# Fitting a nanobody to a UPF0033 domain

The surface covered by this nanobody was mostly helical, with a short stretch of loop at one edge and a mixture of nonpolar and charged side chains. It belonged to a UPF0033 domain-containing protein from unclassified Candidatus Rokubacteria.

Target sequence: MVSAAHRTLDCRDRLCPGPVVEVSKAMRTLGLNEVLEVLATDPGFVPDIQAFSKRTGHALLAVESLDDGFRALIRRGQ

Starting nanobody: QVQLQESGGGLVQAGGSLRLSCAASGNIDDLYLMGWYRQAPGKEREFVAAIFWDGGAFYADSVKGRFTISRDNAKNTVYLQMNSLKPEDTAVYYCASIWFDYWGQGTQVTVSS

Here is the predicted structure of the unmutated complex.
């Protein structure tokens, strides 16, 4: 079961750095403290989303490996 | 505030080369993922290349093997070396701070046949 999130962004089959670029666009449309669920398949997504969280200040709440991809939860910070 | 200023555009013959520069202001967070986009008249702005602070570089299929993105973090400058230019590369080229959605004013590149 998917954890509660305010939006889901499907980036499966997109290559690095495409998913984190789309995350950055989505973050600008979320309200403060709202949570984005991100689905991706490119292994480069994991280091990209970690760097994104560190550099933008949005909180990376979870990164999970799935059978054929990754699921991340990221919360909009100030 | 991030300010981005492109330079190095111009008129060049097909098969020629140009090097674009993007002088940037900002800290490591603002400039972590930098990129080049381009827009030809009547077309949507399209991705060209991107580079992370640590040097990891990525390219659109249409330019791969011909263009090289690089950066000098000591000078806060990002470069686009464009080789084997084709008329279809004609566009205004924009530098971007991608995660923060900052854009330069653009520099015109015109490739004549």
């Amino acid at each position: 079961m998917v954890s509660a999130a305010h939006r889901t962004l499907d980036c499966r089959d997109r290559l690095c750095p495409g998913p984190v670029v789309e995350v950055s666009k989505a973050m600008r449309t979320l309200g403060l403290n709202e949570v984005l669920e991100v689905l991706a398949t490119d292994p480069g997504f994991v280091p990209d989303i970690q760097a994104f969280s560190k550099r933008t200040g949005h909180a990376l709440l979870a990164v999970e490996s799935l059978d054929d991809g990754f699921r991340a939860l990221i919360r909009r910070g100030q | 505030q991030v300010q981005l200023q492109e330079s190095g555009g111009g008129l060049v013959q097909a098969g020629g080369s140009l090097r674009l520069s993007c002088a940037a202001s900002g800290n490591i967070d603002d400039l972590y993922l930098m990129g080049w986009y381009r827009q030809a008249p009547g077309k949507e702005r399209e991705f060209v290349a991107a580079i992370f602070w640590d040097g990891g570089a990525f390219y659109a299929d249409s330019v791969k093997g011909r263009f090289t993105i690089s950066r000098d973090n000591a000078k806060n400058t990002v470069y686009l070396q464009m080789n084997s230019l084709k008329p279809e590369d004609t566009a205004v080229y924009y530098c971007a701070s991608i995660w923060f959605d900052y854009w330069g004013q653009g520099t015109q590149v015109t490739v004549s046949s």

All structures and outcomes here were computed, not measured at the bench. Residues are numbered sequentially along each chain, without an antibody scheme. Every mutation was in the binder, and each mutant was built on and compared with the working design, the best so far. Its mutations were carried forward only if it did better.

## 1. F58→P/F100→V

Binder F58, in CDR2, lay against the target's loop residues C16 and P17, while F100, in CDR3, rested on target T56. Replacing both gave a large loss in predicted affinity.

The mutant could not be placed reliably on the target. Two aromatic contacts had been removed, and proline may also have distorted the backbone, so neither mutation could be blamed alone.

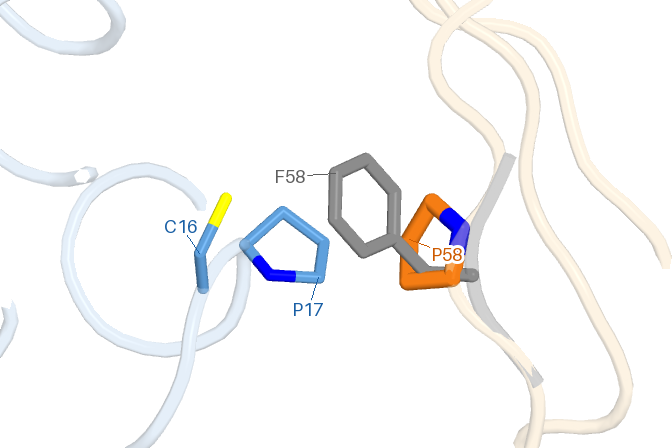
F58→P laid onto the earlier design's pose beside target C16 and P17, with the old side chain gray, the new one orange and target residues blue. Dashes in these pictures mark polar contacts in a single prediction; the text follows the consensus of the predictions, so the two can differ.

## 2. F52→Y/F58→Y

In CDR2, the binder's F52 touched target P17 and D48, and F58 covered target C16 and P17. With both changed to tyrosine, the nanobody was predicted to bind better, and this became the working design.

Y52 gave up P17 but formed a hydrogen bond to D48, while Y58 kept both loop contacts. Elsewhere, binder D101 gained a salt bridge to target R28, and binder Y32 lost touch with target A51. A hydroxyl donating to a carboxylate was a plausible source of the gain, though it was not tested alone.

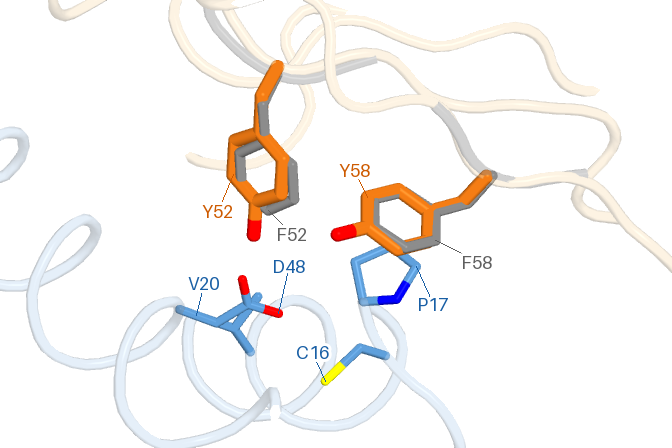
F52→Y/F58→Y with target C16, P17, V20 and D48.

## 3. I28→T/W99→R

Binder I28, in CDR1, leaned on target R55. W99, in CDR3, sat among target V20, S24, A51, F52, R55 and T56 and made a backbone hydrogen bond to target R28. The computed result was severely impaired binding.

No convincing complex emerged. Arginine probably suited this site poorly, bringing a positive charge among nonpolar side chains and close to R55, although T28 may have contributed.

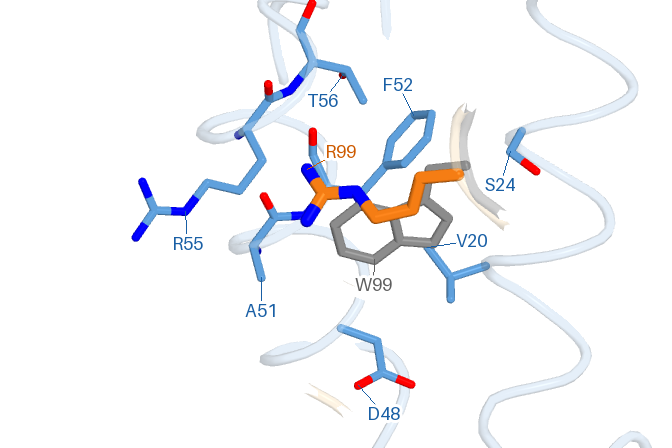
W99→R laid onto the earlier design's pose, among target residues including V20, F52 and R55.

## 4. Y32→K/W99→M

Binder Y32, in CDR1, lay against target R55, which W99 also touched as it spanned the helical face. With these mutations, the modelled association seemed to deteriorate sharply.

The binder's position became uncertain. Methionine is hydrophobic but lacks a broad, rigid face, and lysine could have been repelled by R55. Either might account for the loss.

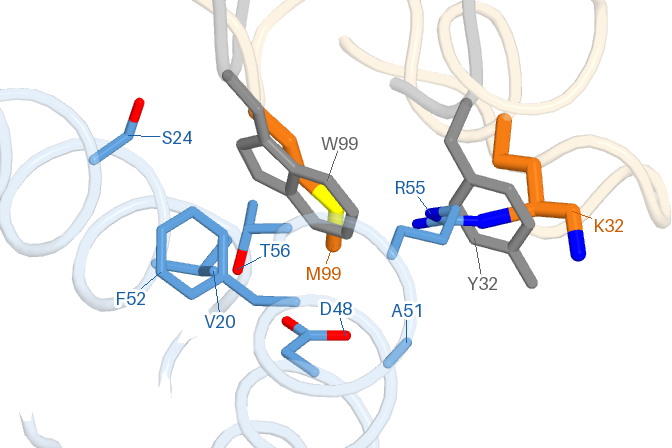
Y32→K/W99→M with target residues including V20, A51, F52 and R55.

## 5. Y58→L/W99→F

Binder Y58 covered target C16 and P17, and W99 reached from target V20 and S24 across to R55 and T56. With both replaced, the target was expected to be held more tightly. This mutant became the working design, retaining Y52.

L58 kept the loop contacts. F99 held on to target V20, A51, F52 and R55, but gave up S24, T56 and the backbone bond to R28. Meanwhile binder Y32 regained target A51, framework F47 met target P17, and binder I98 formed a backbone hydrogen bond to target S24. The smaller side chains may have let their neighbours settle closer, though their separate shares were unknown.

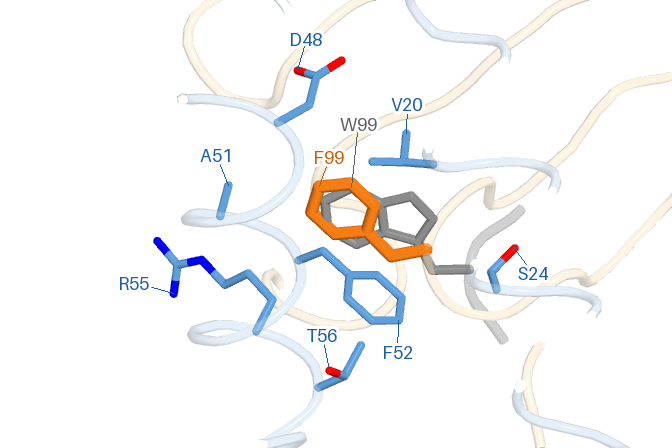
W99→F with target residues including V20, S24, A51, F52 and R55.

## 6. I28→Y/I98→S

Binder I28 touched target R55, while I98, in CDR3, nestled against target P17, V20 and V21 and made its backbone bond to S24. Predicted binding fell far below that of the working design.

There was no trustworthy pose to inspect. Serine could in principle keep a backbone bond, but would probably cover that nonpolar patch poorly. The effect of Y28 could not be separated here.

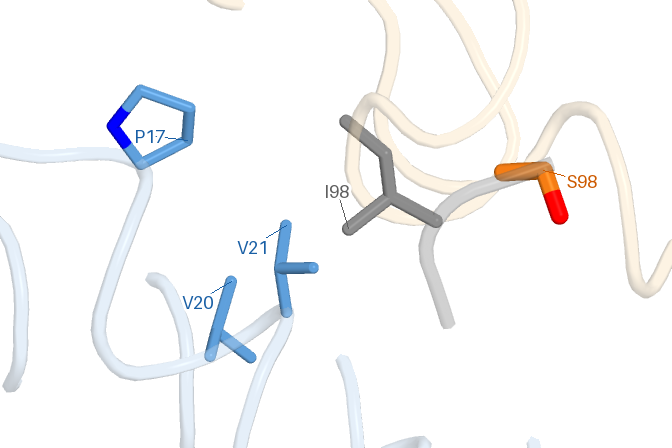
I98→S with target P17, V20 and V21.

## 7. I28→D/L58→V

Binder I28 rested on target R55, and L58 on target C16 and P17. This pair of mutations lowered the predicted affinity.

D28 made no lasting contact with the target, despite carrying a charge opposite to that of R55, and V58 only grazed the loop. Valine was apparently too short to do what phenylalanine, tyrosine and leucine had done there.

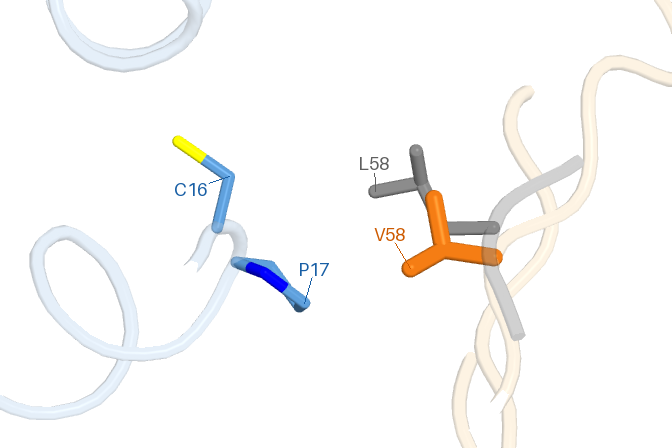
L58→V with target C16 and P17.

## 8. I28→Y/Y32→W

Binder I28 and Y32 both lay against target R55, and Y32 also touched target A51. When both were enlarged, the nanobody was predicted to bind worse.

Y28 and W32 kept the same partners, so the contacts did not explain the decline. Y28 was at least compatible with a defined pose, which hinted that I98→S had been the more disruptive mutation in mutant 6.

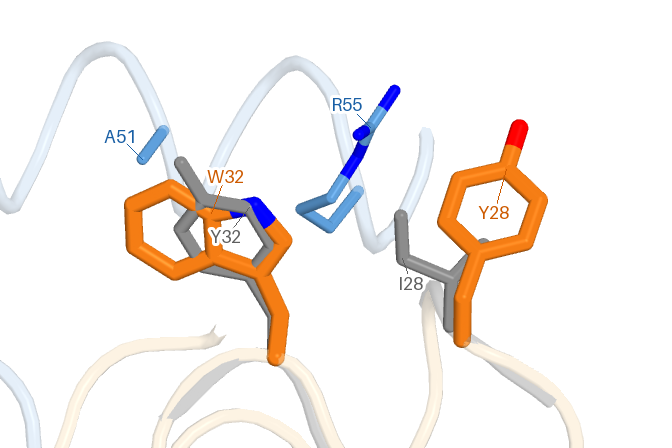
I28→Y/Y32→W with target A51 and R55.

## 9. I98→L/F99→L

Binder I98 covered target P17, V20 and V21, and its neighbour F99 met target V20, A51, F52 and R55. The calculation returned greatly impaired binding for the double leucine.

No dependable binding mode was found. Since both positions stayed nonpolar, hydrophobicity alone seemed insufficient. The branching of isoleucine, the flat ring of phenylalanine or both probably mattered.

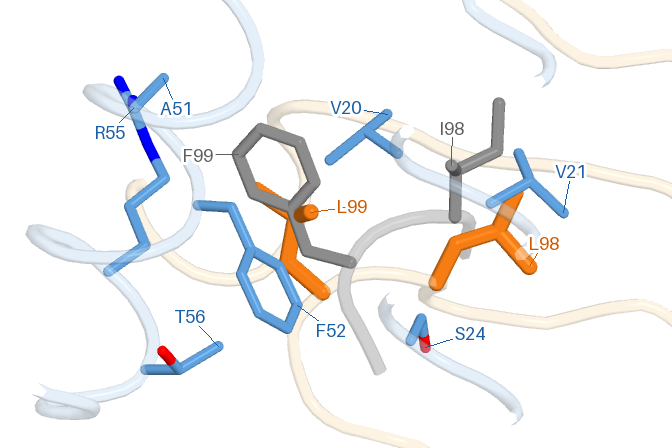
I98→L/F99→L with target residues including V20, V21, F52 and R55.

## 10. D29→E/F99→S

Binder D29, in CDR1, formed a salt bridge with target R55, while F99 lay against that arginine and the adjoining nonpolar patch. In this mutant, the predicted association appeared to weaken drastically.

The complex was left poorly defined. Glutamate preserved the charge whereas serine removed the whole ring, making F99→S the likelier cause, although a longer acid might also have strained the salt bridge.

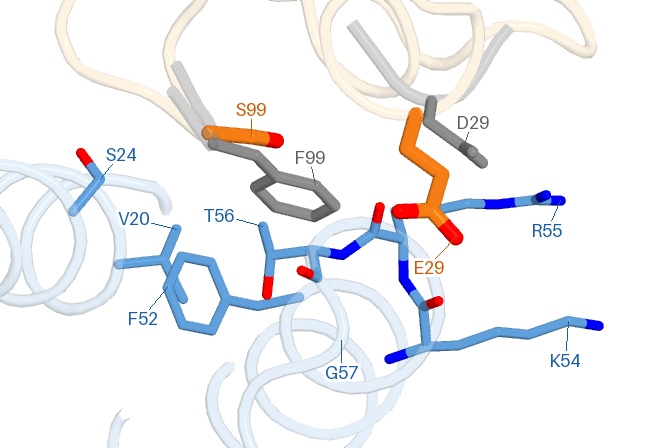
D29→E/F99→S laid onto the earlier design's pose, with target residues including V20, F52, K54 and R55.

## 11. Y32→F/D101→S

Binder Y32 touched target A51 and R55. D101, in CDR3, lay along target S24, K25 and R28, holding the last through a salt bridge and a backbone hydrogen bond. After these mutations, the target was expected to be held more weakly.

F32 kept the tyrosine's contacts. S101 still touched S24 and K25 but lost every link to R28. That pointed to the missing acid, without excluding a role for the Y32 hydroxyl.

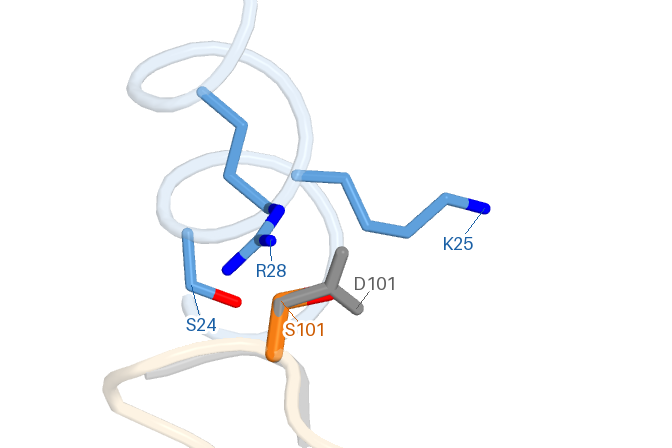
D101→S with target S24, K25 and R28.

## 12. Y52→L/Y102→L

Binder Y52 was hydrogen-bonded to target D48, while Y102, in CDR3, merely brushed target R28. Modelled binding deteriorated greatly relative to the working design.

L52 touched target P17 and D48 without the hydrogen bond, and L102 had no persistent partner. Binder L33 picked up target P17, V20 and V21, but binder I28 and D29 lost their packing against target R55, and F47 left target P17. The nanobody seemed to have shifted, perhaps because the bond to D48 had helped set its orientation.

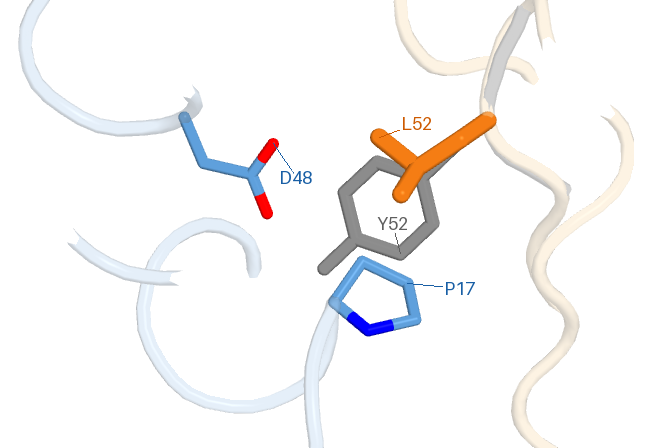
Y52→L with target P17 and D48, the old binder laid onto the new pose.

## 13. Y32→R/F99→Y

Binder Y32 and F99 shared target A51 and R55, with F99 also reaching target V20 and F52. The mutations brought a steep drop in predicted affinity.

No credible arrangement of the two chains resulted. Arginine, like lysine earlier, may have been repelled by R55. Position 99 had accommodated the larger tryptophan, so any trouble from tyrosine more likely came from where its hydroxyl pointed than from overall bulk.

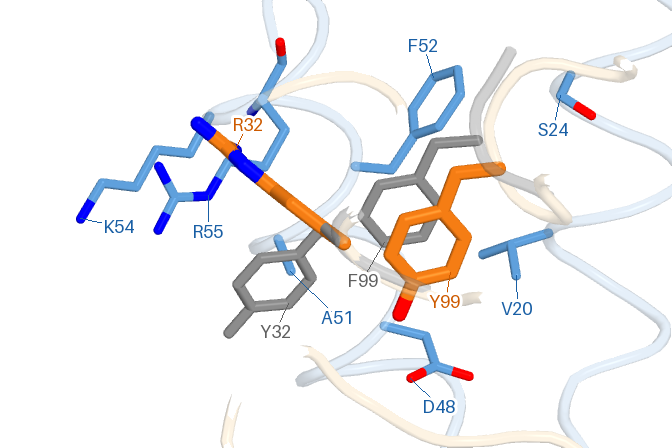
Y32→R/F99→Y laid onto the earlier design's pose, with target residues including V20, A51, F52 and R55.

## 14. I98→V/F99→R

Between them, binder I98 and F99 covered the target's nonpolar P17, V20, V21, A51 and F52. With both mutated, the nanobody was predicted to bind far worse.

Its placement was unresolved. Valine trimmed only one carbon, whereas arginine had now appeared at position 99 in two heavy losses, suggesting that this site disfavored a positive charge.

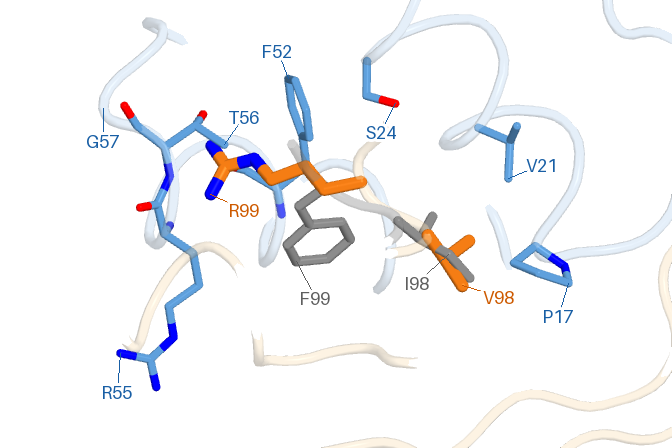
I98→V/F99→R laid onto the earlier design's pose, with target residues including P17, V21, F52 and R55.

## 15. D29→P/F100→E

Binder D29 was paired with target R55, and F100 rested on target T56. The prediction for this mutant was badly impaired binding.

No reliable contacts could be read. Proline could not form the salt bridge and may have reshaped CDR1, while glutamate put a charge where a ring had packed. Either could have been responsible.

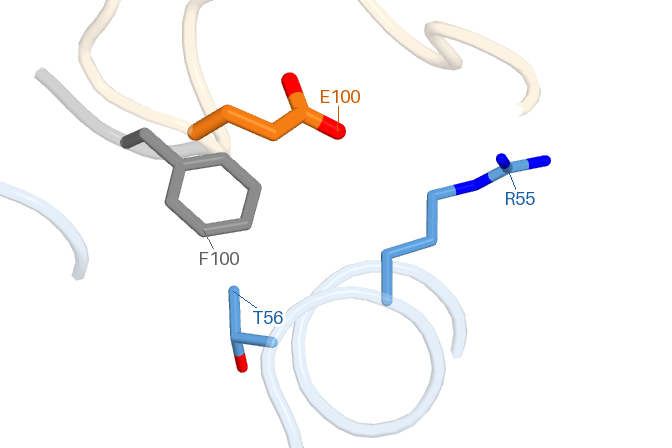
F100→E with target R55 and T56.

## 16. I28→V/F99→V

Binder I28 touched target R55, as did F99 from its seat among target V20, A51 and F52. With valine at both positions, the computed association seemed to worsen severely.

The nanobody found no well-defined position. The short, branched V99 probably could not span the surface that a ring had covered, though shortening I28 may have added to the loss.

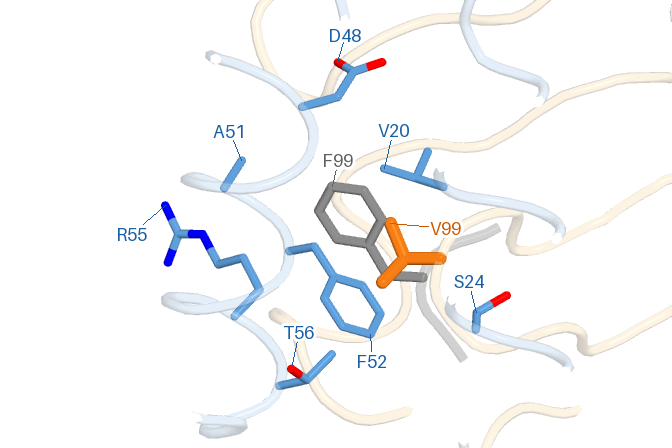
F99→V laid onto the earlier design's pose, with target residues including V20, A51, F52 and R55.

## What this target wants from a binder

The best design overall was mutant 5, carrying F52→Y/F58→L/W99→F relative to the start. It had a confidently modelled interface and was predicted to bind far better than the starting nanobody.

Final sequence: QVQLQESGGGLVQAGGSLRLSCAASGNIDDLYLMGWYRQAPGKEREFVAAIYWDGGALYADSVKGRFTISRDNAKNTVYLQMNSLKPEDTAVYYCASIFFDYWGQGTQVTVSS

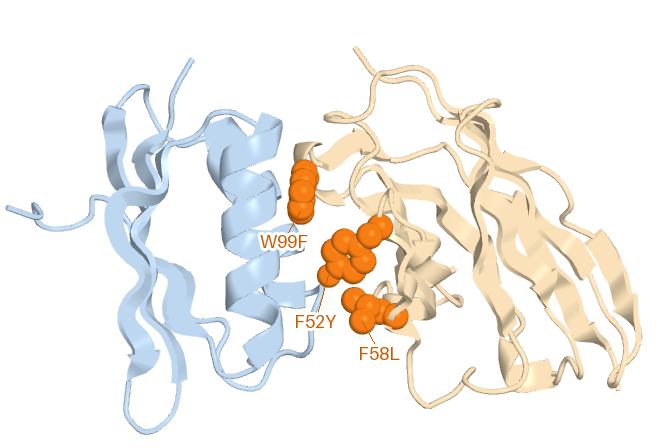
The whole final complex, with the target pale blue, the binder pale orange and the side chains that differ from the start as orange spheres.

Because mutations always came in pairs, the preferences at single positions remained inferences. At the centre, the predictions favored closely fitting nonpolar side chains: binder I98 over target P17, V20 and V21, and F99 against target V20, A51, F52 and R55. Beside these, they favored leucine at binder position 58, long enough to reach target C16 and P17, with binder F47 also on P17 and F100 on target T56.

The target's charged residues were best served by complementary partners: binder Y52 hydrogen-bonding to D48, D101 pairing with R28, and D29 pairing with R55, which binder I28 and Y32 also flanked. The predictions argued against losing those polar links, placing a positive charge at binder position 32 or 99, shortening 58 to valine, or exchanging I98 and F99 for small, polar or merely similar hydrophobic residues.